The starting design is a 64-residue minibinder that sets the face of its β-strands against a nucleotidyltransferase from Streptomyces.

Target: MCANGQDYFLAPGRYRVEADEARALLVENSRFKDSATREQIWDGFERYMGRFFILDEHFSDVLQGESLVHSVWLGGSFVSSRVDPRNADVTVFVNDAAATAIKGKPRAGWMTRAFTRVHTEREYLLSALEVRYRPVRSVFDLDELEHTELEYLRQRGAWDDWWQRCRPAGAKDAPTLESAAPRRGYLEVSL

Starting design: QKIKVLYKDKDSIDVKLNGKYYIVFFLGENRALPMSDDPSITKVKIKNNKVYLYVGDDVFIVER

In silico complex, binder last:
């Protein structure tokens, strides 16, 4: 049962959409024409993602054509029927090798600010989370995986589970087994 | 078939089915995603200007 009790949600799962499809669904649909917040949230999301694209271009020689962002998920009340969500929940899968390659260089400080809660909520209306993406050699030899490979698998699984949950009415921060059943879906946005 | 269309336009269709409410959001010609308070809806398909709602083991159809 969701905290609001009045919102409608996607069926459980992760739905891959293009950026234009996500905008059509979450902002441009006539159901949201009178939203006071959705257009601003989407503008914030575009500007936020644009900062990563600018860094990709700036560091293109170092990155050798790789991108800092591997994939991005949108969830929370922005991905629901709620007319006036206050923000969007964004999970950004950062290419670990790429982020490591630019660490400490001039202008790379965005990678830290991109996941500073006060900054992203104020400037972009986003609650942004970082998961460091690494390709995992094999799931059959878990004892041989590096810590960062295991951390990626753990965090990906945790956020996939979390974005499919609804909080019980009145619950705030702690997840419980009562709310563990998948009740909603979320988006993976292709940019 | 006890599906009732409550509202529709070019972007979405609202239906009531067995006491539950569903919003079908259109994403172009051939794709749609449902939002509802019914965890048993699994998917929606569009074919030949008809909307197919898959709820549990049943399929319900409305005109787009």
């Amino acid at each position: 049962m969701c905290a609001n009790g009045q919102d409608y949600f996607l069926a459980p799962g992760r739905y891959r959409v293009e950026a234009d499809e996500a905008r059509a669904l979450l902002v441009e649909n006539s159901r949201f024409k009178d939203s006071a917040t959705r257009e601003q949230i989407w503008d914030g999301f575009e500007r936020y993602m644009g900062r990563f694209f600018i860094l990709d271009e700036h560091f293109s020689d170092v990155l050798q054509g790789e991108s800092l962002v591997h994939s991005v998920w949108l969830g929370g009340s922005f991905v629901s029927s709620r007319v006036d969500p206050r923000n969007a929940d964004v999970t950004v899968f950062v290419n670990d090798a790429a982020a490591t390659a630019i660490k400490g260089k001039p202008r790379a400080g965005w990678m830290t600010r991109a996941f500073t809660r006060v900054h992203t909520e104020r400037e972009y209306l986003l609650s942004a989370l970082e998961v460091r993406y690494r390709p995992v050699r094999s799931v059959f030899d878990l004892d041989e995986l590096e810590h960062t490979e295991l951390e990626y698998l753990r965090q990906r699984g945790a956020w996939d589970d979390w974005w499919q949950r609804c909080r019980p009415a009145g619950a705030k921060d702690a997840p419980t087994l009562e709310s563990a059943a998948p009740r909603r879906g979320y988006l993976e946005v292709s940019l | 078939q006890k599906i009732k269309v409550l509202y529709k336009d070019k972007d979405s269709i609202d239906v009531k089915l067995n006491g539950k409410y569903y919003i079908v959001f259109f994403l172009g010609e051939n794709r749609a995603l449902p939002m509802s308070d019914d965890p048993s809806i699994t998917k929606v398909k569009i074919k030949n200007n008809k909307v197919y709602l898959y709820v549990g083991d049943d399929v319900f159809i409305v005109e787009r």

In the middle of the interface, the binder's Y21, I23, F25, L27, L33 and M35 pack against a surface that includes target Y8, F9, L10, Y15, L25 and F32. Binder D9 and D11 hydrogen bond to the target loop carrying N29 and S30, and binder S36 pairs backbone to backbone with target F9. Salt bridges join binder D14 to target R31, and binder R31 to target E21.

Every structure and every effect on binding described here is computed rather than measured. Mutations always refer to the binder.

## Round 1: D11E+S36Q

Is D11E+S36Q deleterious to binding?

Result: Yes, it is predicted to be severely so. Binder E11 still reaches target N29 and S30 but gives up the aspartate's backbone hydrogen bond with N29. Binder Q36 keeps the main-chain pairing with target F9, while neighbouring M35 leaves target S81. Both loop side chains grow longer, and either could be responsible.

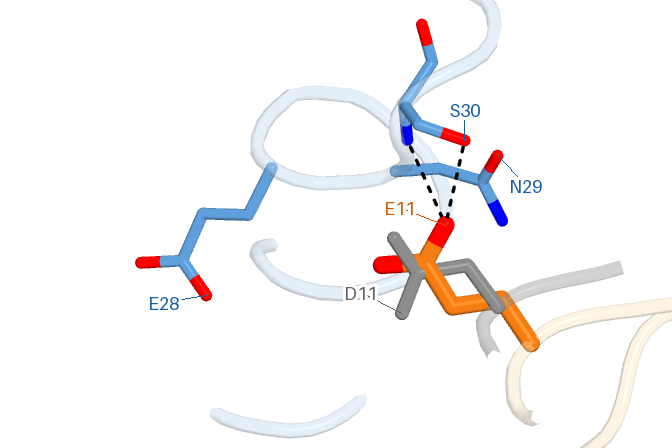
D11E is shown near target E28, N29 and S30, with the old side chain gray, the new one orange and target residues blue. Dashes in these pictures mark polar contacts in a single prediction; the discussion ignores those that don't recur across predictions.

## Round 2: S36E

How does S36E change affinity for the target?

Result: The prediction is a steep drop from the starting design. The backbone bond to target F9 survives, binder M35 leaves target S81, and binder P39 gains target A11. These shifts explain little, though a long, charged side chain may be awkward where two backbones meet.

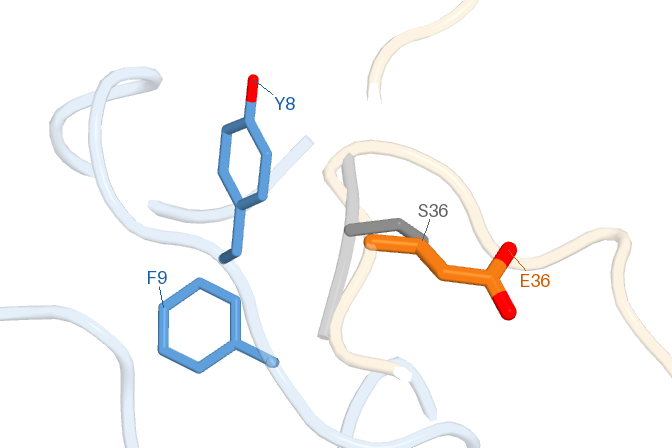
S36E is shown beside target Y8 and F9.

## Round 3: D11S

Suppose we can only afford variants that improve binding. Does D11S qualify?

Result: It doesn't; predicted binding is flat. The serine merely grazes target N29 and loses the aspartate's hydrogen bonds to N29 and S30. Those bonds apparently add little overall, perhaps because they only repay the cost of drawing a carboxylate out of water.

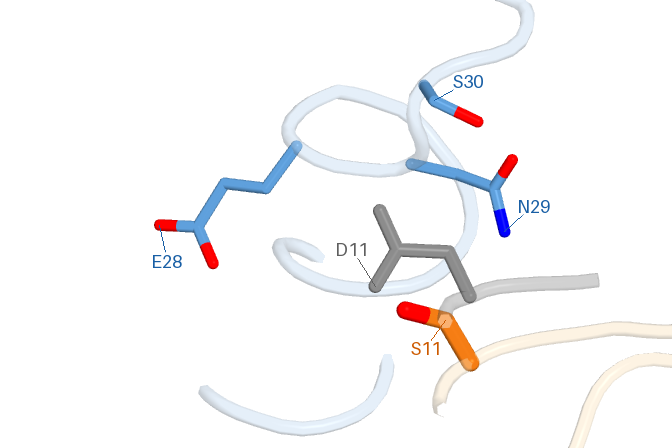
D11S is shown with target E28, N29 and S30.

## Round 4: S36A

Gain, loss or no change from S36A?

Result: A predicted gain, and this becomes the best design so far. Alanine keeps the backbone bond to target F9. Elsewhere, binder D11 adds a hydrogen bond to target S30, binder L27 meets target E21, and binder P39 meets target A11. A small nonpolar side chain may let the loop settle more comfortably. Binder M35 again leaves target S81, so that loss alone is unlikely to explain the earlier drops.

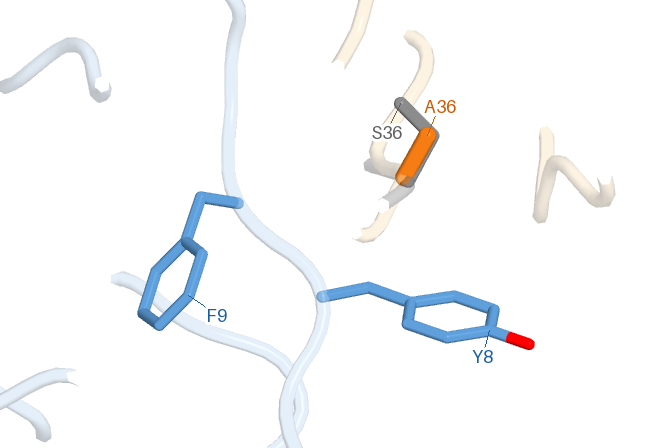
S36A is shown beside target Y8 and F9.

## Round 5: Y21V+D37L

What is the net effect of adding Y21V+D37L to the S36A design?

Result: A net loss in predicted binding. Binder V21 still touches target Y8, and binder L37 extends its reach from Y8 to target G5 and Q6. However, binder D11 loses hydrogen bonds to target N29 and S30, and binder F25 leaves target F32. Extra contact at one edge may come at the other's expense, though neither mutation can be singled out.

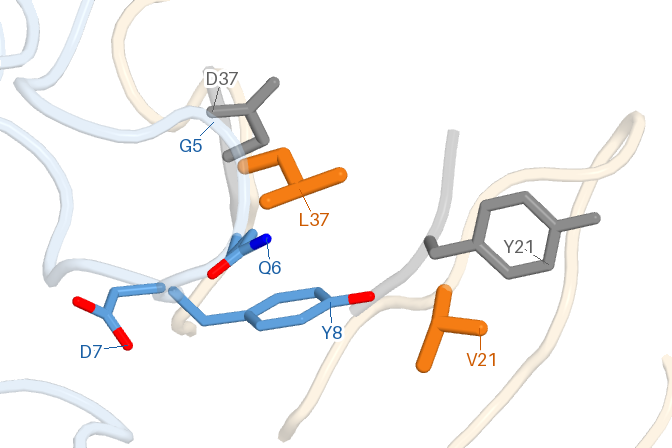
Y21V+D37L is shown with target G5, Q6, D7 and Y8.

## Round 6: D11E

Is D11E on its own deleterious to the S36A design?

Result: Yes, and the computed penalty is large. Glutamate bonds to target S30 but loses the backbone hydrogen bond with target N29. Binder D9, Y21 and F25 also lose their contacts with target S30, Y8 and F32 respectively. Since serine is tolerated here, the likely trouble is the extra length nudging the binder out of position.

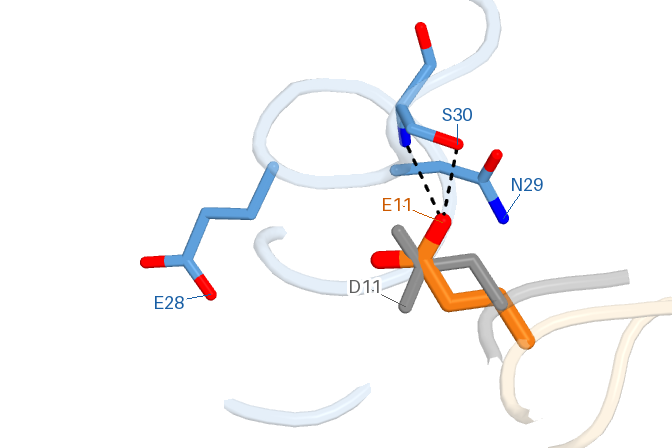
D11E is shown against target E28, N29 and S30.

## Round 7: F25P+N49G

How does F25P+N49G change affinity?

Result: It is predicted to stay about the same, and neither mutation is kept. The binder's phenylalanine spans target L25, N29, R31 and F32, whereas proline touches only L25. Binder position 49 has no lasting target contact before or after. Losing so much packing, and putting proline in a strand, would usually be costly; the contacts do not explain the tolerance.

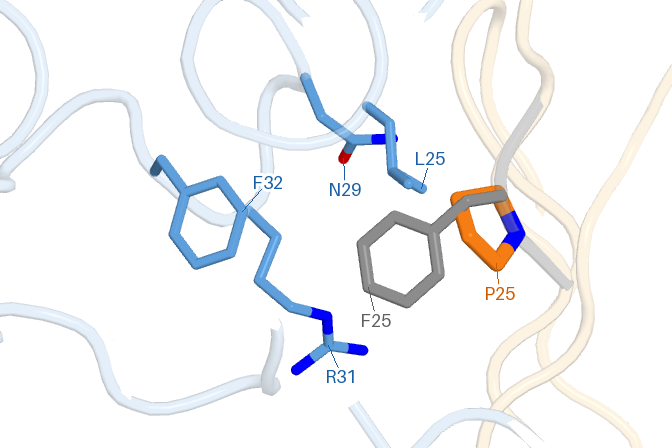
F25P is shown among target L25, N29, R31 and F32.

## Round 8: L27K

On a budget that covers only improvements, does L27K qualify?

Result: It doesn't; predicted binding falls sharply, and the variant cannot be placed reliably on the target. The binder's leucine lies against E21 and L25 of a target helix. A nearby glutamate might seem to invite lysine, but this spot probably needs hydrocarbon packing and penalizes a partly buried charge.

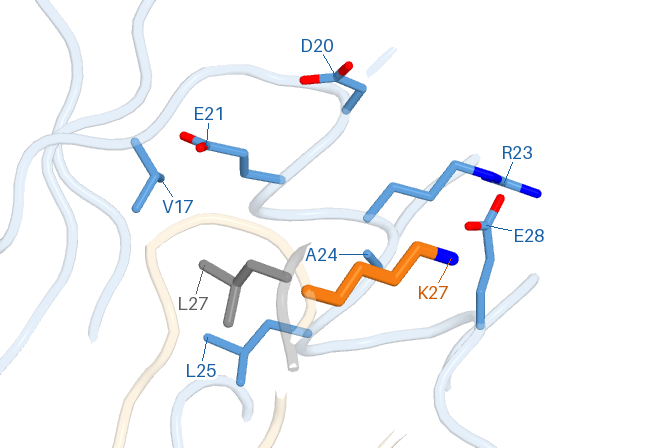
L27K, laid onto the earlier design's pose, is shown near target V17, E21, A24 and L25.

## Round 9: S12Q

Gain, loss or no change from S12Q?

Result: A large predicted loss. Binder S12 only brushes target N29 and R31, and glutamine does little more, also skimming target S30. Meanwhile binder D11 loses hydrogen bonds to target N29 and S30, and binder F25 leaves target F32. The glutamine may disturb its neighbours without making a firm contact in return.

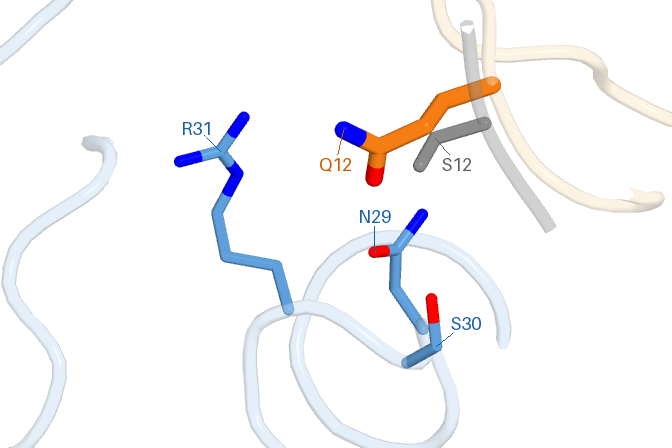
S12Q is shown beside target N29, S30 and R31.

## Round 10: D38V

What is the net effect of introducing D38V?

Result: No net effect is predicted, so aspartate stays. Binder D38 only just reaches target R183, and valine makes no persistent contact. The opposite charges seem too loosely associated to matter.

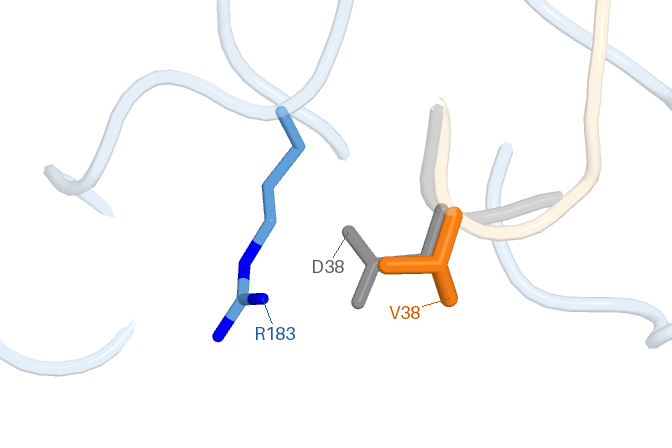
D38V is shown with target R183.

## Round 11: Y21F

Is Y21F deleterious to binding?

Result: No, it is neutral in the prediction, and is not carried forward. Either ring at binder position 21 packs against target Y8, which suggests that the binder's hydroxyl contributes little.

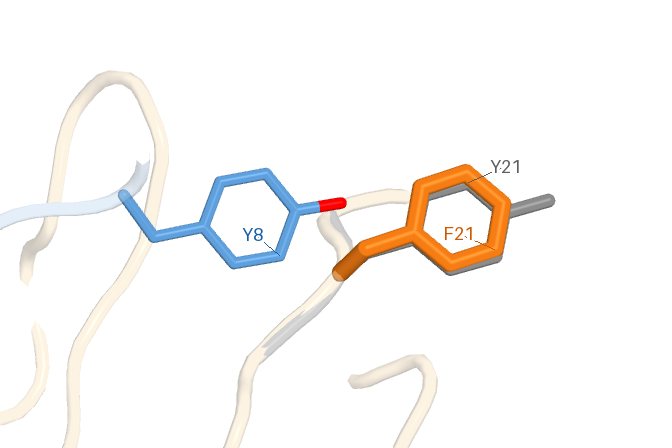
Y21F is shown next to target Y8.

## Round 12: F25N+A36R

How does F25N+A36R change affinity?

Result: It is predicted to lower it greatly. Binder N25 keeps target L25 and hydrogen bonds to target N29, but gives up target R31 and F32. Binder R36 retains the backbone bond to target F9 and touches target A11, which binder P39 now leaves. Binder D11 also loses its backbone bond with target N29. The earlier results for proline at 25 and glutamate at 36 cast suspicion on the arginine, without isolating it.

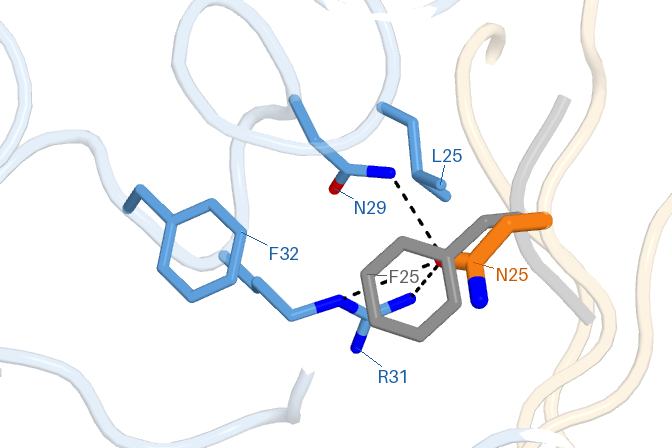
F25N is shown among target L25, N29, R31 and F32.

## Round 13: A36E+D37L

If only improvements are worth paying for, does A36E+D37L qualify?

Result: It doesn't; computed binding goes far down. Binder E36 keeps the backbone bond to target F9, and binder L37 adds target Q6 to its contact with Y8. Binder P39 gains target P12, while binder L27 loses target E21. Glutamate at 36 is already costly alone in round 2, so it may account for much of this.

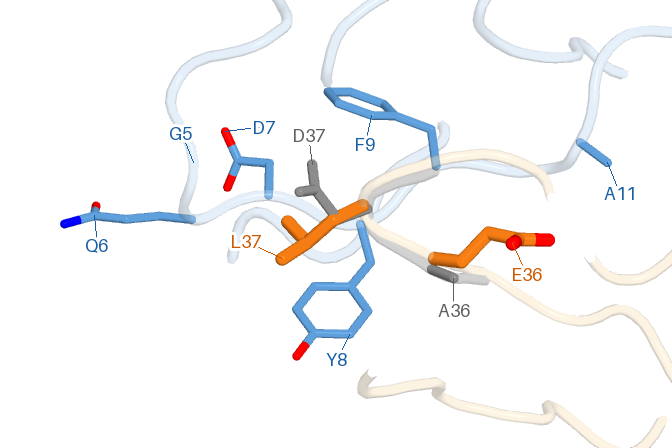
A36E+D37L is shown with target Q6, Y8, F9 and A11.

## Round 14: L33I

Gain, loss or no change from L33I?

Result: A heavy predicted loss, with no dependable bound arrangement. Binder L33 sits against target L10 and Y15. Isoleucine is just as large and similarly hydrophobic, but it branches closer to the backbone, so this site probably selects for shape.

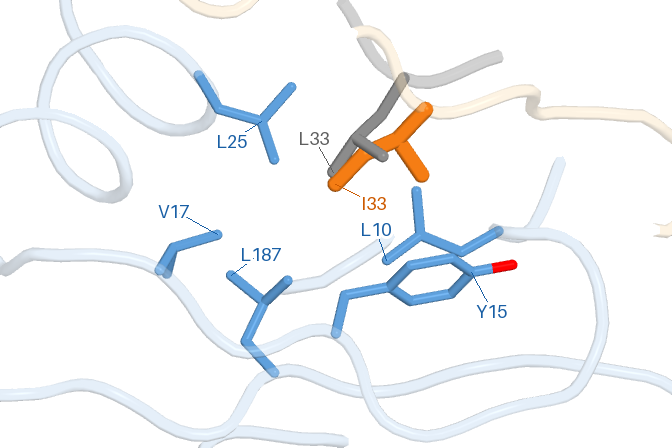
L33I is shown among target L10, Y15, V17 and L25.

## Round 15: I23Q+R31T

What is the net effect of making I23Q+R31T?

Result: A large net loss in predicted binding, and the model settles on no trustworthy complex. Binder I23 packs between target Y8 and R31, where glutamine brings a polar group. Binder R31 bonds to the backbone of target R16 and forms a salt bridge with target E21, a reach and charge that threonine lacks. Either change could do the damage.

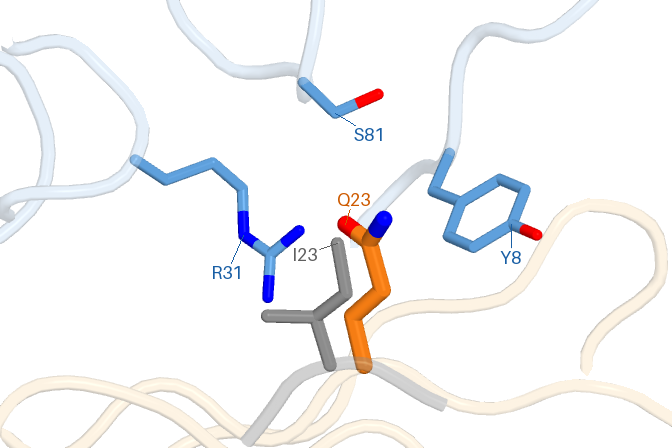
I23Q is shown with target Y8, R31 and S81.

## Round 16: S12Y+L27V

Is S12Y+L27V deleterious to binding?

Result: No, it is predicted to be advantageous, and both mutations join S36A in the best design so far. Binder Y12 packs on target R31, which serine hardly reaches; an aromatic ring is a natural partner for arginine's flat, charged end. Binder V27, a residue well suited to strands, preserves the packing on target E21 and L25, although binder L33 leaves target L10. The credit belongs to the pair, since neither is tested alone.

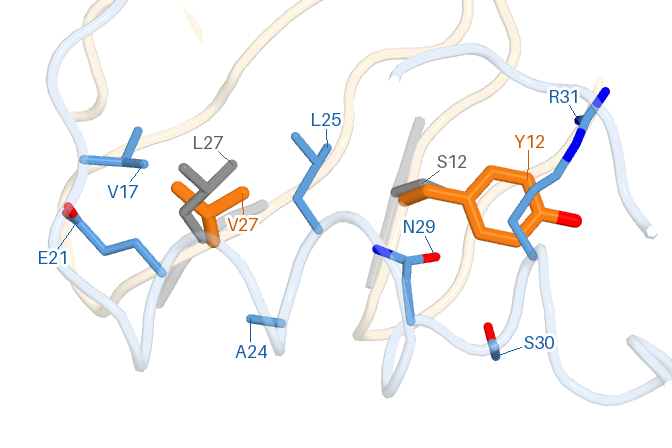
S12Y+L27V is shown with target E21, L25, N29, S30 and R31.

## Round 17: D11E

How does D11E change affinity now that the binder carries Y12, V27 and A36?

Result: It lowers predicted affinity again, though less drastically. Glutamate keeps the hydrogen bonds to target N29 and S30 but no longer packs on S30. Binder L33 regains target L10, while binder M35 leaves target L25 and binder P39 leaves target L10. The longer side chain still seems to shift the fit, and aspartate stays.

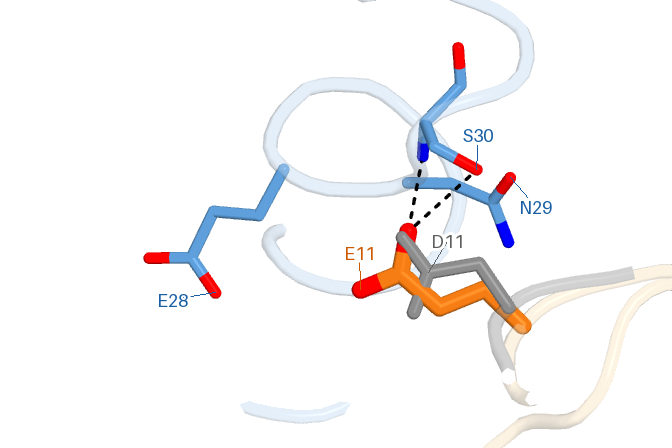
D11E is shown beside target E28, N29 and S30.

## What the target wants

The best design overall comes from round 16 and carries S12Y+L27V+S36A. It is predicted to bind better than the start, with a confidently modelled interface.

Final design: QKIKVLYKDKDYIDVKLNGKYYIVFFVGENRALPMADDPSITKVKIKNNKVYLYVGDDVFIVER

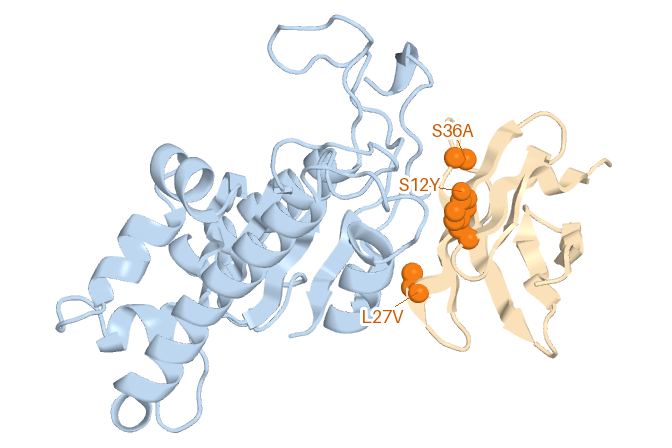
The final complex is shown with the target pale blue, the binder pale orange and the side chains that differ from the start as orange spheres.

The predictions favor a nonpolar strand face with closely fitted shapes. That means leucine rather than isoleucine at binder position 33 against target Y15, and valine or leucine rather than lysine at 27 against the target helix. Either tyrosine or phenylalanine serves at binder position 21 against target Y8. Binder I23 and R31 are best retained, although they are only tested together. Binder F25 makes broad contact, yet appears replaceable in at least one combination.

Beside the target's N29 to R31 loop, the predictions favor aspartate or serine over glutamate at binder position 11. At 12 they favor tyrosine against target R31, at least alongside binder V27, and disfavor glutamine. Binder D9, D14 and M35 also carry the interface, but are never varied.

Where the binder's backbone pairs with target F9, alanine is the favored residue at position 36. Every variant with glutamate, glutamine or arginine there is predicted to bind far more weakly, so long polar side chains are best avoided.